# A minibinder against a putative pterin-4-alpha-carbinolamine dehydratase

The site on this Planctomycetota bacterium protein runs from a helix through a loop into a strand, and offers few large hydrophobic side chains. A binder has to satisfy exposed backbone groups while fitting against small residues and accommodating several aspartates. Every structure and effect described here is computed, not measured.

Target sequence: MAPPTTSRAGDPADRPLSADEIAAAMSDLTGWSGDLAALSRSYRFPTFLDAMAFLADGAHAADRLGHHPDWRNVYDRVDIRLSTHDAGDRVTAKDVELARLLDGHARRHGGR

Starting binder, 87 residues: SSALVDEIVDSLERQLAVAGEAVVVYNEDIELSEAEKEEIIRRVARIVGLPPDVVRRRMAVRLEPGDAEGRRQLVVAFRRNGDIPNQ

Co-folded model of the target and the binder:
């Protein structure tokens, strides 16, 4: 049995967003930047342990959503890049949703 | 100025390699000077092989309302076909 062939957007959740859709979706994503390929942000936390608490909360949120960030942590900084591989490495609604969830968790832990 | 312009142009170039449009959005209070806008137009013109006047008609550089806190977003958009009003 052959696996499904999915090389293009078809699932509404995996549909690549247009330029206009990205600009509109980002209107409430303060501190984020974006292009067709990805949404990006960096957070600074008051301490290393605040950054760790954020990452733990963020990881749980990503798992519940079924969508995981590309991120890295250096001391009190977390750099985040969100993109959807199955959409041809394009920004989708899942990336926007995850960005909003991460903003909420960052705020809880003093992230700026 | 040149670091931000370089970042924007690099992103536009990567997107235009695989798509008929490109956009860069910064949801921060960032402004481009007129000189920076013209530099972006000139560099995109070189990348896509079109005269700067054509690129200017197909590119938008806007400061748009952002979140409810009154912050603005910088949007730089380009389409390979079809003009984008800049007014």
């Amino acid at each position: 049995m052959a696996p499904p062939t999915t090389s293009r957007a078809g699932d509404p959740a995996d549909r690549p967003l247009s330029a206009d859709e990205i600009a509109a979706a980002m209107s409430d994503l303060t501190g984020w930047s974006g292009d067709l390929a990805a949404l990006s942000r960096s957070y600074r936390f008051p301490t290393f342990l605040d950054a760790m608490a954020f990452l733990a909360d963020g990881a749980h949120a990503a798992d519940r959503l079924g969508h995981h960030p590309d991120w890295r942590n250096v001391y009190d900084r977390v750099d985040i890049r969100l993109s959807t591989h199955d959409a041809g490495d394009r920004v989708t609604a899942k990336d926007v949703e995850l960005a909003r969830l991460l903003d909420g968790h960052a705020r809880r832990h003093g992230g700026r | 100025s040149s670091a931000l312009v370089d970042e924007i142009v690099d992103s536009l170039e990567r997107q235009l390699a695989v798509a008929g449009e490109a956009v860069v959005v910064y949801n921060e209070d960032i402004e481009l000077s007129e000189a920076e806008k013209e530099e972006i137009i000139r560099r995109v013109a070189r990348i896509v092989g079109l005269p700067p006047d054509v690129v200017r008609r197909r590119m938008a550089v806007r400061l748009e309302p952002g979140d409810a806190e009154g912050r603005r977003q910088l949007v730089v958009a380009f389409r390979r076909n079809g003009d984008i009003p800049n007014q």

The binder's first strand pairs with the target strand, with support from its first helix, its third strand and a loop. Each variant is compared with the parent sequence, the best design up to that point. Residues belong to the binder unless marked as the target's.

## D67N

Loop residue D67 hydrogen-bonds to target T30 and, backbone to backbone, to target S27. The D67N variant is predicted to keep its affinity. Asparagine preserves both bonds, suggesting that neither needs the charge. The parent keeps D67.

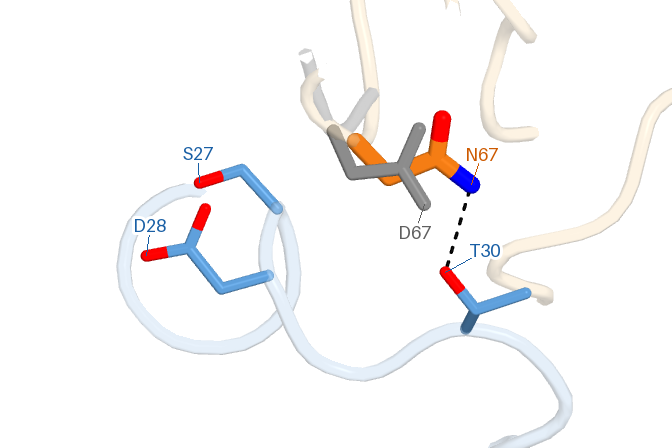
D67N beside target S27, D28 and T30, with the old side chain gray, the new one orange and target residues blue. Throughout, dashed lines are the polar contacts of just the one model drawn; some don't hold up in repeat predictions, and the text doesn't count them.

## Y26F

Y26, in the first strand, rests against target S33. Modelled binding of the Y26F variant is weaker than the parent's, so tyrosine stays. The ring still meets target S33, but N27 loses its packing on target T30 and D67 its backbone bond to target S27. The hydroxyl may help indirectly.

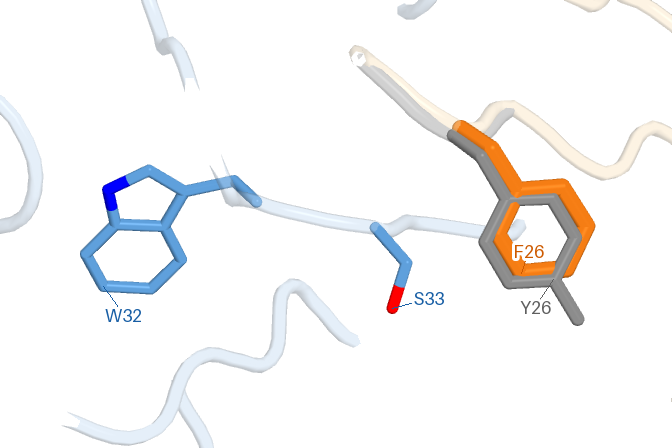
Y26F with target W32 and S33.

## E21Y

E21, early in the first strand, hydrogen-bonds to the backbone of target A19. Introducing E21Y is expected to lower binding sharply, and it is dropped. No reliable bound arrangement emerges. Target A19 begins a helix, where free backbone NH groups probably suit a carboxylate better than an aromatic ring.

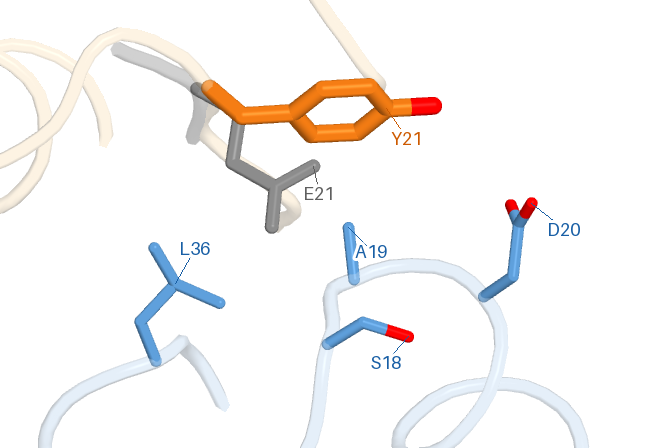
The E21Y variant overlaid on the parent's pose, with target S18, A19, D20 and L36.

## V25I

Strand residue V25 packs against target A23 and M26 and pairs with the backbone of target G34. V25I disfavors predicted binding and is not kept. Isoleucine retains these contacts and reaches target I22, but N27 loses its bonds to target S27 and G31 and its packing on target T30. The extra bulk may push the neighboring strand segment out of place.

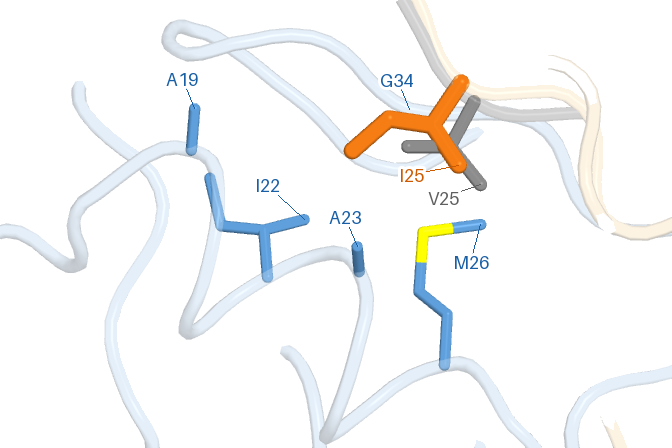
V25I among target A19, I22, A23, M26 and G34.

## S11T

S11, in the first helix, hydrogen-bonds to target D35. The S11T variant loses affinity in the prediction and is set aside. Threonine touches the aspartate without bonding to it, perhaps because its methyl group hinders the hydroxyl's approach.

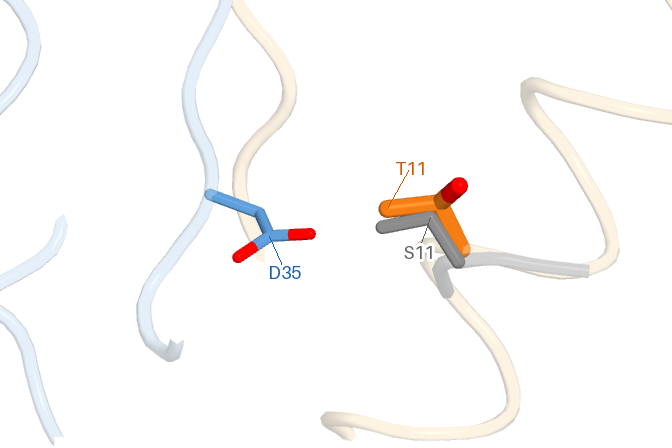
S11T next to target D35.

## S11H

Histidine now replaces the serine that bonds to target D35. Computed binding is weaker than the parent's, and S11 remains. Histidine makes the hydrogen bond, but N27 loses the same contacts as in V25I. Together with S11T, this suggests that the position needs a donor that is also very small.

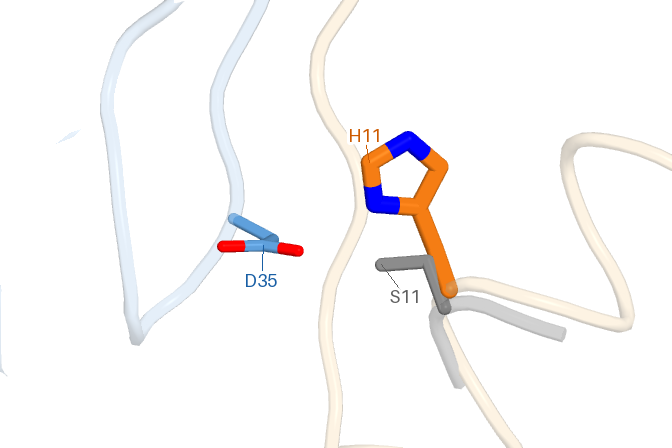
S11H next to target D35.

## N27R

N27 ends the first strand. Its side chain bonds to the backbone of target M26, S27 and L29 and packs on target L29 and T30, while its backbone pairs with target G31 and W32. Introducing N27R is predicted to lower binding, so it is discarded. Arginine merely lies against target G31 and W32. It is probably too long to reproduce the compact network of hydrogen bonds.

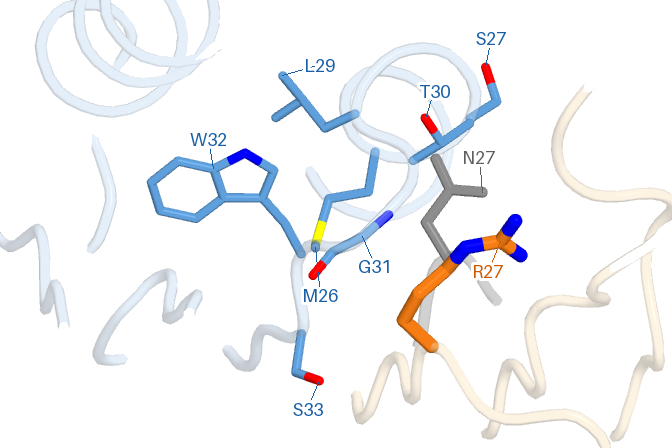
N27R with target M26, S27 and L29 through S33.

## A22V

A22, in the first strand, only grazes target L36. A22V strongly disfavors modelled binding and goes no further. The variant has no dependable docked position. So slight a contact does not explain this, though a branched side chain may crowd the interface or the binder's own fold.

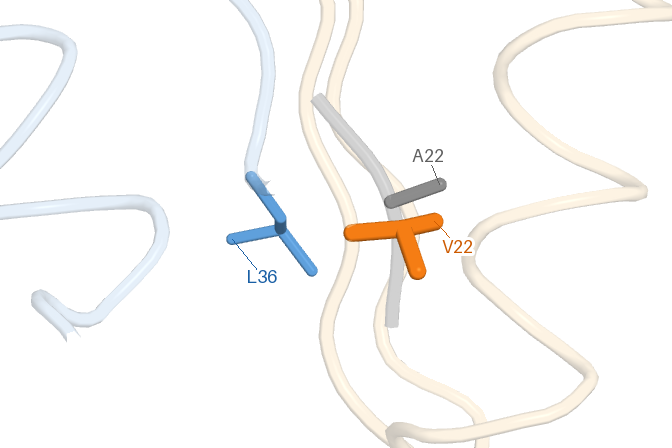
A22V near target L36.

## A19G

Binder A19, in the loop before the first strand, brushes target L36. The A19G variant is expected to lose affinity, and alanine is retained. Glycine makes no lasting contact with the target, and its flexibility may also loosen the loop.

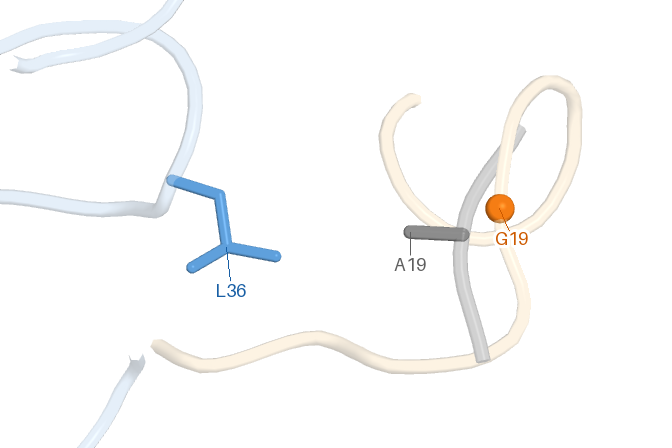
Binder A19G near target L36.

## V23K

Strand residue V23 nestles among target A19, D35 and L36. Predicted binding of V23K is far weaker than the parent's, so valine stays. The complex cannot be placed with confidence. Despite the nearby aspartate, a long, charged side chain likely fits poorly in this snug, largely nonpolar space.

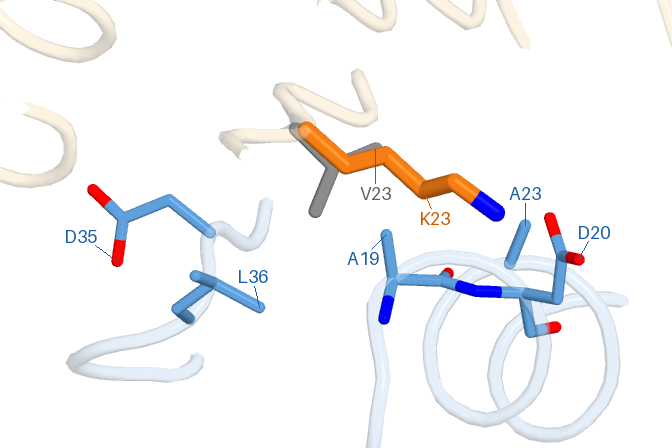
The V23K variant overlaid on the parent's pose, with target A19, D20, A23, D35 and L36.

## A68E

Loop residue A68 has no consistent contact with the target. Introducing A68E raises computed binding, and this variant becomes the parent sequence. Glutamate makes no consistent contact either. Elsewhere, E21 now packs on target A19 and D67 on target D28, despite their like charges, while N27 loses its bond to target L29 and R71 its packing on target T30. These mixed changes do not clearly explain the gain, which may come from a shift in the loop.

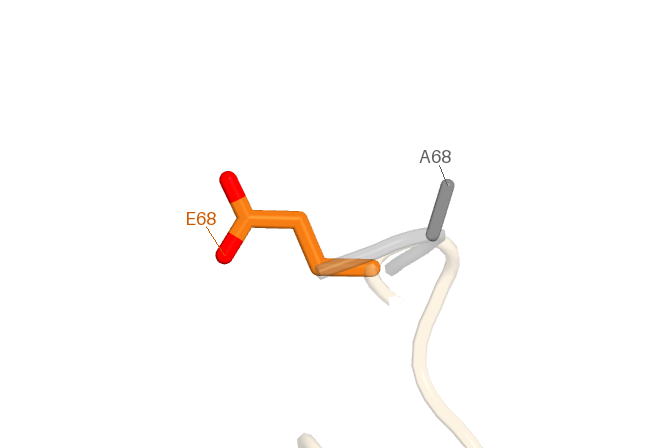
A68E, with no target residue close enough to be drawn.

## G66T

G66, in the same loop, makes only glancing contact with target S27. G66T favors predicted binding and joins A68E in the parent. Threonine packs against target S27, D67 adds a backbone hydrogen bond to that serine, and N27 regains its bond to target L29. A small branched residue plausibly fills a gap and steadies the loop.

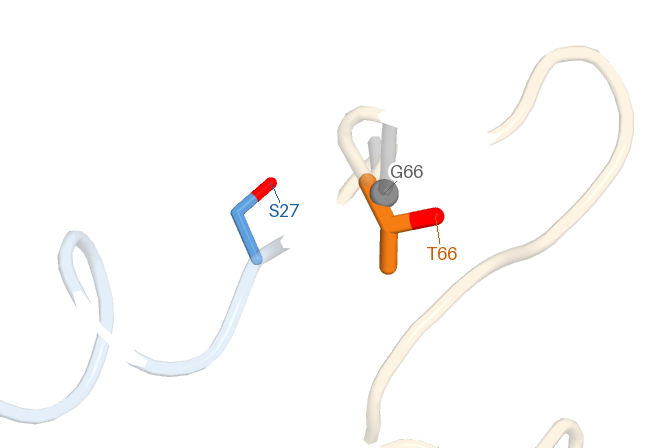
G66T beside target S27.

## T66R

The new T66 sits against target S27. The T66R variant is predicted to lose much of its affinity, so threonine stays. Arginine keeps the packing and bonds to target T30 and the backbone of target S27. However, E21 loses its bond to target A19, and N27 loses its packing on target T30 and pairing with target G31. The long side chain seems to gain local contacts by displacing the strand's anchors.

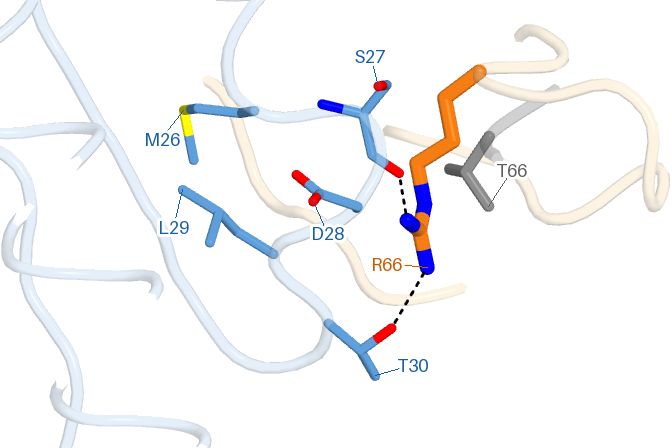
T66R with target M26 through T30.

## E21K

In this parent, E21 both bonds to and packs on target A19. Modelled binding of E21K is far weaker than the parent's, and glutamate is kept. Lysine only skims target L36, and V75 loses contact with target A23. Like tyrosine, lysine lacks the carboxylate that presumably caps the target helix, whose amino end also disfavors positive charge.

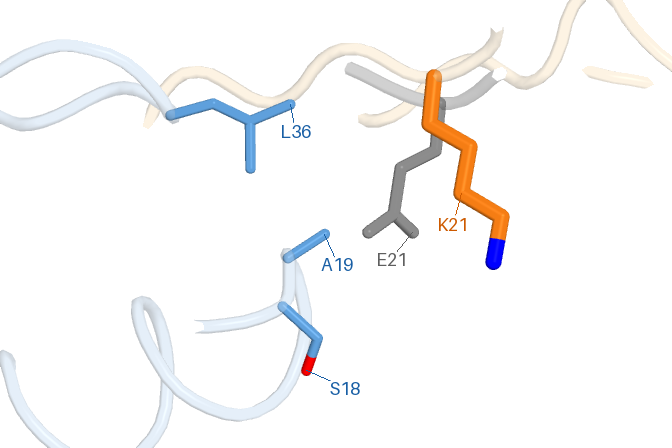
E21K with target S18, A19 and L36.

## N27D

N27 here bonds to the backbone of target M26 and L29 and pairs with target G31 and W32. Introducing N27D is expected to lower binding, and it is not adopted. Aspartate shifts toward target G31 and S33 and loses the original network, while Y26 leaves target S33. Its side chain has the same size but cannot donate hydrogen bonds to backbone carbonyls. With N27R, this suggests that both a short reach and a donor matter.

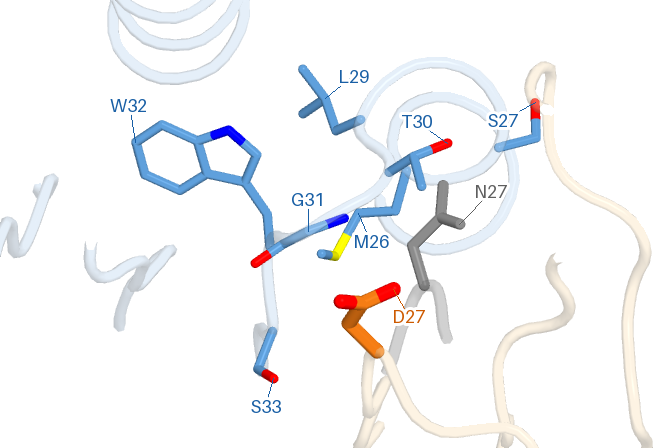
N27D with target M26, S27 and L29 through S33.

## Y26F on the A68E+G66T parent

Y26 still lies against target S33. This time Y26F has a roughly neutral influence on predicted binding, and the parent is unchanged. Phenylalanine keeps the contact, with no losses elsewhere. The altered loop may make the hydroxyl dispensable, but the contacts do not establish this.

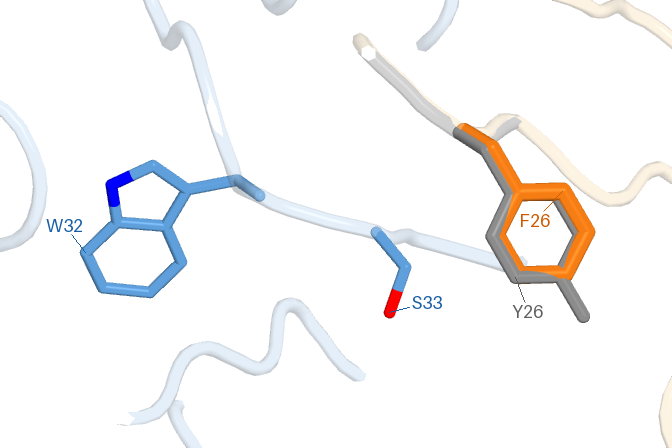
Y26F in the A68E+G66T parent, with target W32 and S33.

## The resulting design

The best design is G66T+A68E, predicted to bind far better than the starting binder.

Final sequence: SSALVDEIVDSLERQLAVAGEAVVVYNEDIELSEAEKEEIIRRVARIVGLPPDVVRRRMAVRLEPTDEEGRRQLVVAFRRNGDIPNQ

Its confidently modelled interface also shows E68 hydrogen-bonding to target T30, a contact not evident when that substitution is first made, and R79 forming a salt bridge with target D20.

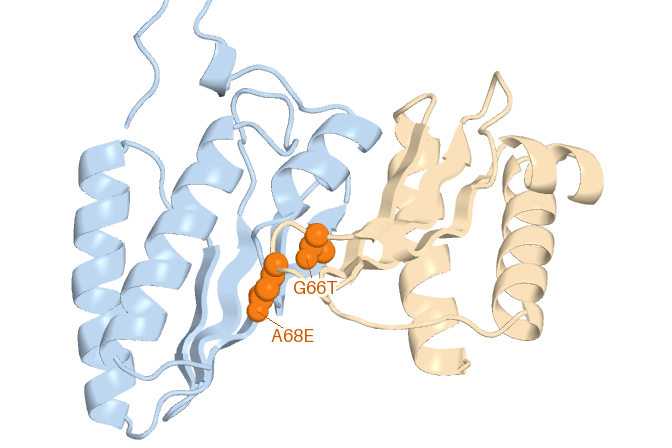
The final complex, with the target pale blue, the binder pale orange and the side chains changed from the start as orange spheres.

## What this target wants from a binder

The predictions favor a closely fitted strand with a polar anchor at each end: glutamate at binder position 21 for the start of the target helix, and asparagine at 27 for the backbone at its far end. Between them, they favor alanine at 22 and valine at 23 and 25. Tyrosine is the safer ring at 26, although phenylalanine is tolerated in the final design. Serine at 11 suits target D35, and alanine is preferred to glycine at 19.

In the supporting loop, the predictions favor threonine at 66 against target S27 and glutamate at 68. Aspartate and asparagine fare alike at 67, compared only in the starting binder.

They disfavor lysine or arginine at 21, 23, 27 and 66, an aromatic ring at 21, aspartate at 27, and added bulk at 11, 22 and 25. Extra local contacts tend not to pay when they come at the expense of the bonds made by E21 and N27.